Engineer: What surface does this nanobody cover?

Analyst: A patch of helices and neighbouring loops on a HalOD1 output domain-containing protein from an unclassified Haladaptatus. Every structure and binding effect discussed here is computed, not measured.

Engineer: Here is the target: MHNSPPGQKGTPTRITPEEASSVVSAVVAAVTKDNGTKPETTLYEAIDPDALEDLYEHGRQKVTFEYADHKVTIHPDKTVVASKLST

And the starting nanobody, numbered sequentially rather than by an antibody scheme: QVQLVESGGGLVQPGGSLRLSCAASGSISNLIETGWYRQAPGEQRESVASMLGYSSTDYADSVKGRFTISRDNAKNTVALQMNSLKPEDTAVYYCHAWYVLRRGDEDYWGQGTQVTVSS

Backbone model:
Amino acid sequence: MHNSPPGQKGTPTRITPEEASSVVSAVVAAVTKDNGTKPETTLYEAIDPDALEDLYEHGRQKVTFEYADHKVTIHPDKTVVASKLST
Amino acid sequence: QVQLVESGGGLVQPGGSLRLSCAASGSISNLIETGWYRQAPGEQRESVASMLGYSSTDYADSVKGRFTISRDNAKNTVALQMNSLKPEDTAVYYCHAWYVLRRGDEDYWGQGTQVTVSS
């Protein structure tokens, strides 16, 4: 079990590009940290990880999608923010 | 595929120190988390220390203040500095890594290294 401190209520978790090995790993890490445990679903089930990596190889877009009961936003600087979806 | 190779285990007296090291084969761009687990005879494997990404660390209460996890990105290694060792720390220690692969994710485990704390 990954025993990270849970995020504060209503406070999104952010992972900067310097804190992770890739955009894809930053997405999963942000969700894992915000959730407090490893998600039961894989990122592949929500978004193609290869496509996401390819997009940020040359692009600076803002991308938002849902993964593991979280809203995930990737900013143009590759900072990833995850917050729990409302009940 | 990833192979994890631990080193640094051994026999040490109470109060002593050991430094475990874990090297991962290959350049791994999608690493989510690395960490150390341990298992004593007759007990369940337990998490000892983990690092999510490159900076977010977490420790079992029984080792806080005595153990430190760190990462050397240039060598693609993760280490566990174990200070003030106690007989209760005797166990096989396993390196663990969690990666996002192109079609899922994978947990990898090393073979384990024995740490024995005894007079």

The first candidate changes W to Y at position 98 and D to G at position 105, both in CDR3. What happens?

Analyst: The modelled interface deteriorates sharply, and no reliable complex emerges. The binder's W98 lies against target V28, T32 and K38, while its D105 only grazes K38 and T42. Tyrosine may cover that patch less well, and glycine may loosen the loop, but their effects can't be separated. The start remains the parent sequence, the one new candidates are built on.

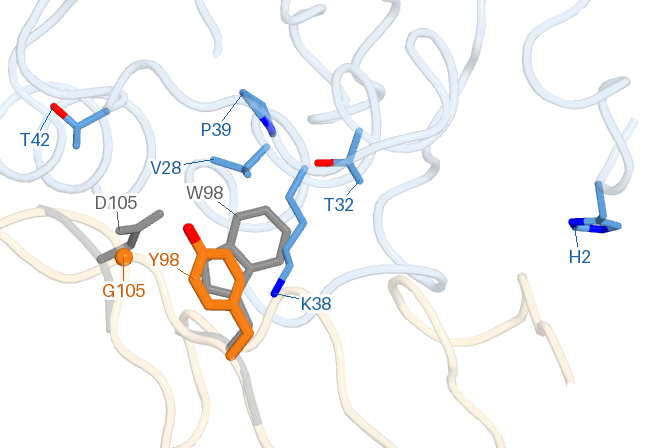
W to Y at position 98 and D to G at position 105 near target V28, T32, K38 and T42, with old side chains gray, new ones orange and target residues blue. These views use one predicted model apiece and draw its polar contacts as dashes; the text goes by what most predictions agree on, which may be fewer bonds.

Engineer: What about I to V at position 32, in CDR1?

Analyst: Predicted affinity rises greatly, making this the parent sequence. Isoleucine touches V28 and A29 on a target helix; valine keeps both and adds S25. The binder's N30 also gains a backbone hydrogen bond to target S21. Perhaps the smaller side chain lets the loop settle closer.

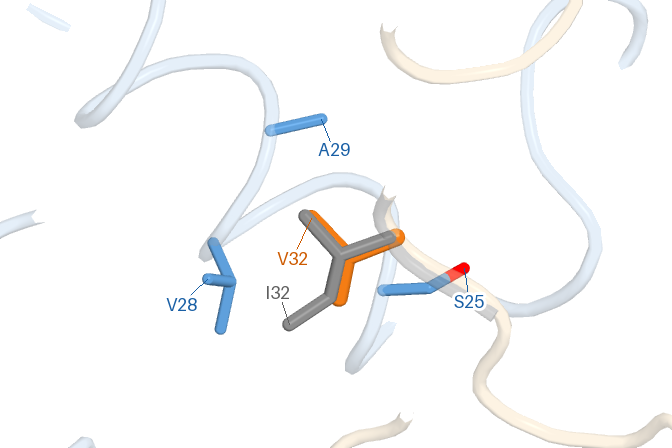
I to V at position 32, with target S25, V28 and A29.

Engineer: And I to Y at position 28, in the same loop?

Analyst: Predicted binding is essentially unchanged, so the parent sequence stays. Isoleucine only brushes target S21, and the larger aromatic ring finds no lasting partner.

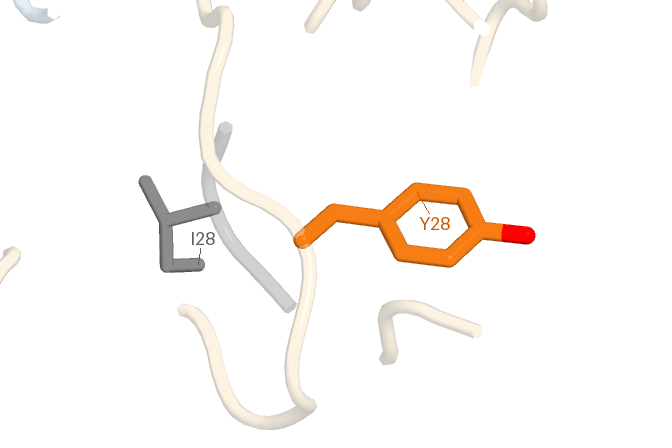
I to Y at position 28, with the old binder overlaid on the new pose and no target residue near enough to draw.

Engineer: How does G to N at position 53, in CDR2, fare?

Analyst: Predicted affinity falls steeply, and the mutation is dropped. Glycine skims target E19, and asparagine skims I15 and E19, so contacts don't explain the loss. The loop may need a backbone shape that glycine adopts more easily.

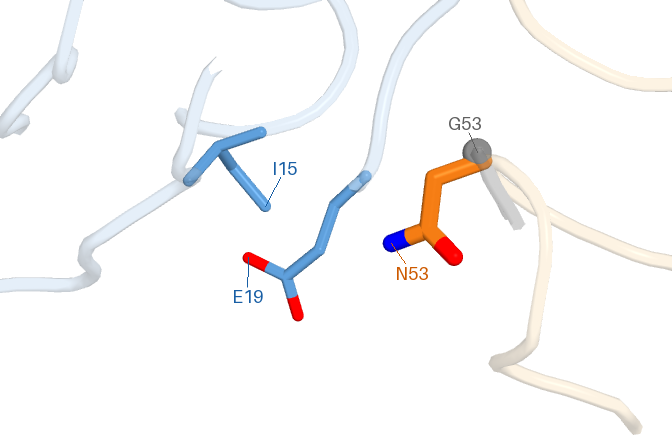
G to N at position 53, with target I15 and E19.

Engineer: Take L to T at position 31 with Y to Q at position 54.

Analyst: Predicted binding is severely reduced, leaving no trustworthy pose, and neither is kept. In the parent sequence, L31 in CDR1 makes a backbone hydrogen bond to target S21. Y54 in CDR2 pairs backbones with target E19 and rests along E19, A20 and S21. Both replacements are more polar and may support those loops poorly, though either could be responsible.

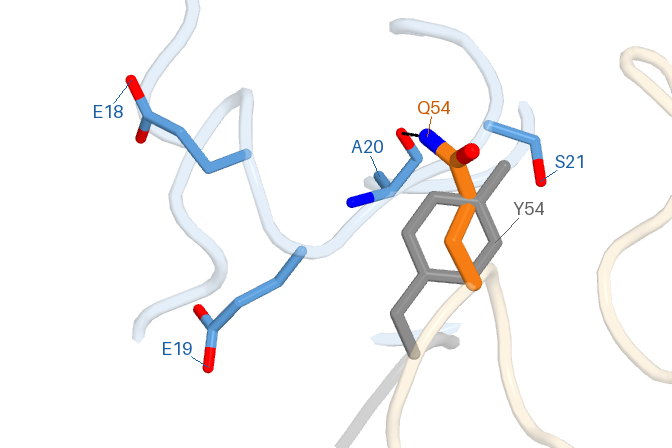
Y to Q at position 54, with target E18, E19, A20 and S21.

Engineer: What of E to L at position 33, in CDR1, with Y to L at position 54?

Analyst: Predicted affinity decreases, so the parent sequence stands. The binder's L54 keeps the backbone pairing and still packs against target E19 and A20, but not S21. Its S55 loses a hydrogen bond to target E19, while its I28 gains packing and a backbone bond with target S21. Neither residue at binder position 33 holds a steady contact, so any effect there is probably indirect.

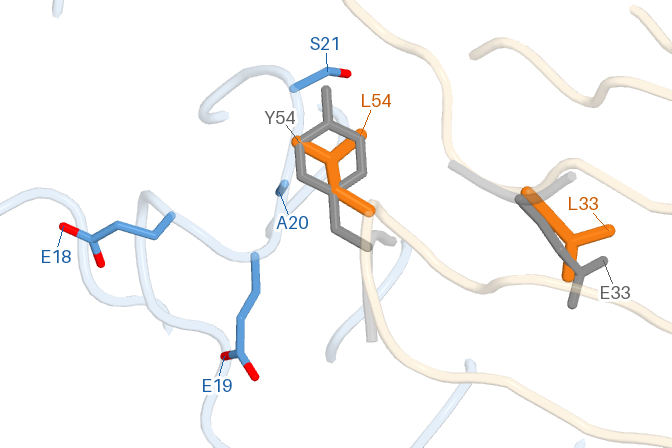
Y to L at position 54 and E to L at position 33, with target E18 through S21.

Engineer: Suppose E to L at position 33 comes with S to D at position 56 and D to E at position 105.

Analyst: The modelled interface deteriorates, and this candidate is set aside. In CDR2, D56 adds a salt bridge to the contact serine makes with target K33. In CDR3, E105 trades aspartate's salt bridge with target K38 for packing on T42 and a hydrogen bond to the L43 backbone. The binder's L33 meets target H2. These mixed changes identify no clear culprit.

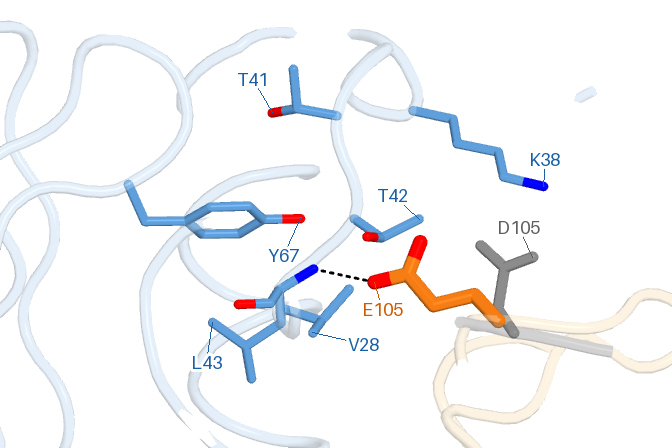
D to E at position 105, with target V28, K38, T42 and L43.

Engineer: And S to R at position 29 with R to W at position 103?

Analyst: Predicted binding is reduced, so neither carries forward. In CDR1, position 29 grazes target S21 either way, with arginine also brushing E53. In CDR3, position 103 stays at the fringe of target Y44. Neither bulkier residue gains a firm hold, but binder I28 and Y54 gain hydrogen bonds to target S21, so the contacts leave the decline unexplained.

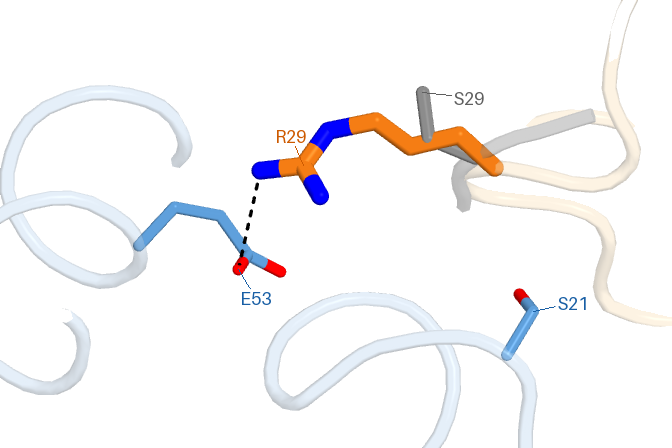
S to R at position 29, with target S21 and E53.

Engineer: What about Y to L at position 54, S to D at position 56 and D to E at position 105 together?

Analyst: The modelled interface improves, and all three enter the parent sequence. L54 preserves tyrosine's backbone pairing and its packing along target E19 to S21. D56 forms a salt bridge with target K33, while E105 gives up the one with target K38 and has no steady partner. Binder I28 engages target S21, although S55 loses its bond to target E19 and R102 its packing on target D50. Both earlier candidates containing these mutations also carry leucine at position 33, which suggests that leucine is the liability, though it never appears alone.

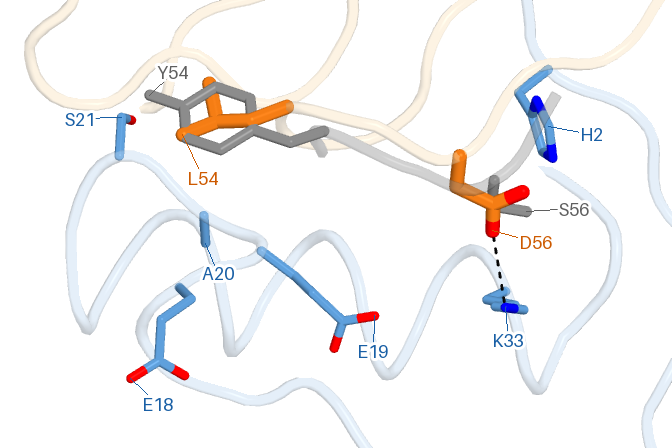
Y to L at position 54 and S to D at position 56, with target E19, A20, S21 and K33.

Engineer: What does S to Y at position 50, in CDR2, do?

Analyst: Predicted affinity decreases sharply, so serine stays. It hardly reaches target H2, whereas tyrosine packs there and hydrogen-bonds to the N3 backbone. Added contacts don't account for a loss; possibly the ring crowds its own neighbours, and touching a likely flexible chain end repays little.

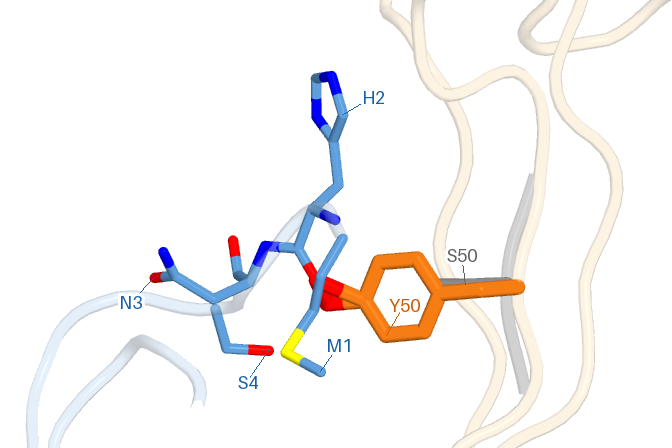
S to Y at position 50, with target M1, H2, N3 and S4.

Engineer: In CDR3, how about V to R at position 100 with E to S at position 106?

Analyst: The modelled interface deteriorates badly, with no dependable placement of the binder, and both are discarded. V100 sits against the target's hydrophobic V24 and V28, while E106 only skirts target T42. Forcing a long, charged side chain onto those valines is the likelier problem, though it isn't isolated.

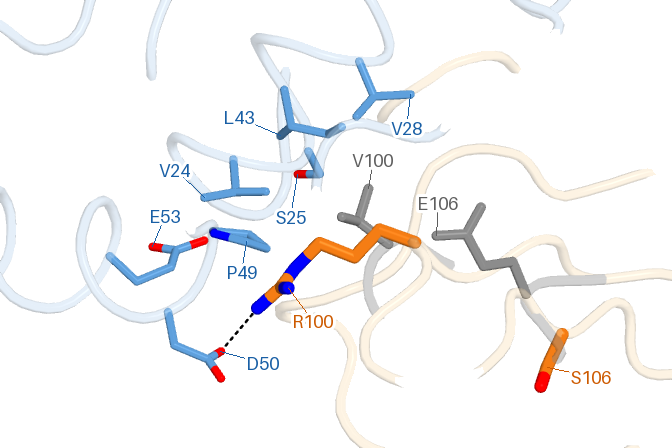
V to R at position 100 and E to S at position 106, with target V24, V28, L43 and P49.

Engineer: Consider I to A at position 28 with L to R at position 101.

Analyst: Predicted binding is improved, and this becomes the parent sequence. Alanine loses isoleucine's packing and backbone bond with target S21. In CDR3, leucine has no steady contact, and arginine only brushes target Y44 and P49. The contacts don't explain the gain, though positive charge may suit the nearby acidic target residues D48 and D50.

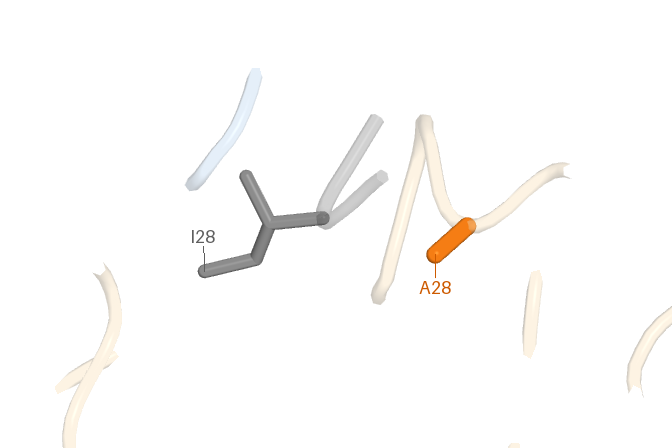
I to A at position 28, with the old binder overlaid on the new pose and no target residue near enough to draw.

Engineer: And L to E at position 52 with D to R at position 56, both in CDR2?

Analyst: Predicted affinity falls a long way, and the parent sequence is retained. L52 covers target A29, T32 and K33, whereas glutamate scarcely reaches A29 and K33. R56 finds a salt bridge with target E19, but replaces the attraction to K33 with a nearby like charge. Binder V100 also loses target L43. Lost packing and repulsion plausibly both contribute.

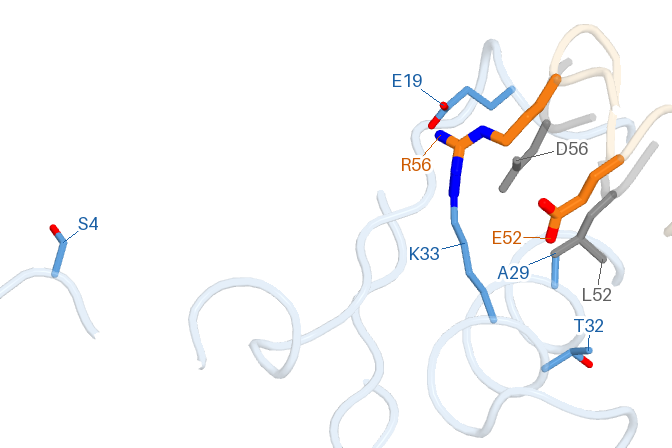
L to E at position 52 and D to R at position 56, with target E19, A29, T32 and K33.

Engineer: What follows from V to N at position 32, D to R at position 56 and G to D at position 104?

Analyst: Predicted binding is greatly reduced, with no credible complex, so none is kept. Polar asparagine replaces the valine nestled against target S25, V28 and A29. Arginine removes the acidic partner of target K33, and aspartate replaces a CDR3 glycine lightly touching target Y44. Any of these could do harm.

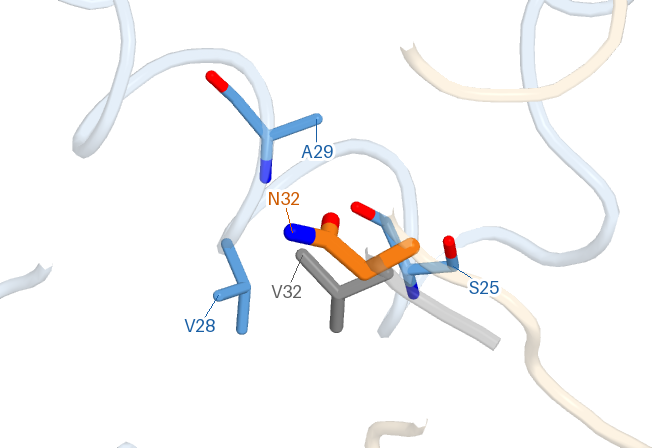
V to N at position 32, with target S25, V28 and A29.

Engineer: How about N to R at position 30 with V to I at position 32?

Analyst: Predicted affinity increases, giving a new parent sequence. N30 hydrogen-bonds to target S22 and touches V24; arginine keeps V24 and exchanges that bond for salt bridges with target D50 and E53. I32 contacts the same three residues as valine. Elsewhere, CDR1 gains backbone bonds to target S21 and S22, and E105 reaches target V28, while L52 loses target T32 and V100 loses target L43. Since valine beats isoleucine as a lone mutation, arginine may drive the gain, but it isn't tested separately.

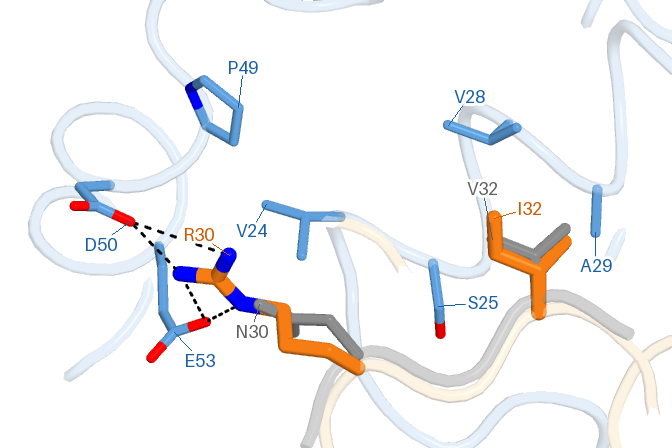
N to R at position 30 and V to I at position 32, with target V24, V28, D50 and E53.

Engineer: And S to N at position 29 with I to S at position 32?

Analyst: The modelled interface deteriorates markedly, and both are dropped. N29 keeps the backbone bond to target S22 and adds packing there, but S32 holds only target V28, losing S25 and A29. Despite some new packing elsewhere, binder W98 loses target T32, E105 loses target V28, and R102 loses its salt bridge to target D50. Serine is probably too small and polar for this helix face, though the pair shares the result.

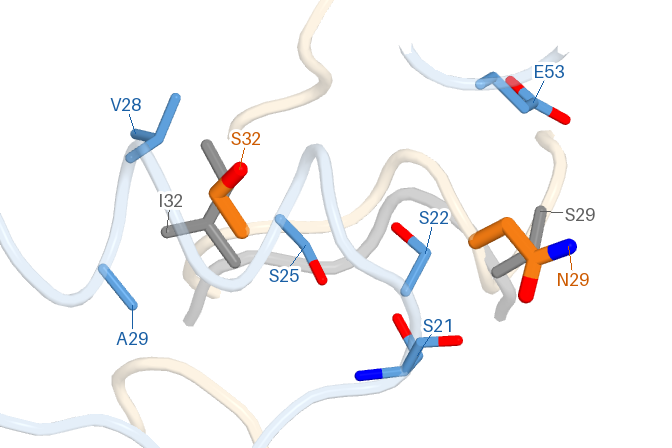
S to N at position 29 and I to S at position 32, with target S22, S25, V28 and A29.

Engineer: Which design comes out best overall?

Analyst: The candidate that introduces R30 and restores I32, with predicted binding far above the start. It also carries A28, L54, D56, R101 and E105.

Its sequence is: QVQLVESGGGLVQPGGSLRLSCAASGSASRLIETGWYRQAPGEQRESVASMLGLSDTDYADSVKGRFTISRDNAKNTVALQMNSLKPEDTAVYYCHAWYVRRRGEEDYWGQGTQVTVSS

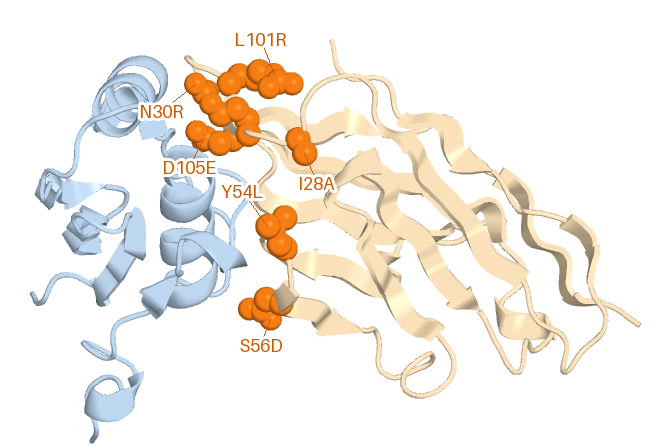
The whole final complex, with the target pale blue, the binder pale orange and side chains that differ from the start as orange spheres.

Engineer: So what does this target want from a binder?

Analyst: The predictions favor hydrophobic cover for the target helix from V24 to K33: valine or isoleucine at binder position 32, leucine at 52, tryptophan at 98 and valine at 100. Around that core they favor complementary charges, with binder R30 and R102 facing the target's acidic D48, D50 and E53 patch, D56 facing target K33, and D107 facing target K38. Backbone hydrogen bonds from CDR1 and position 54 hold the target's E19 to S22 stretch.

They disfavor tyrosine at binder position 50 and asparagine in place of G53. Polar or charged replacements in the core, arginine at 56 and leucine at 33 also look worth avoiding, though that evidence comes from combined mutations.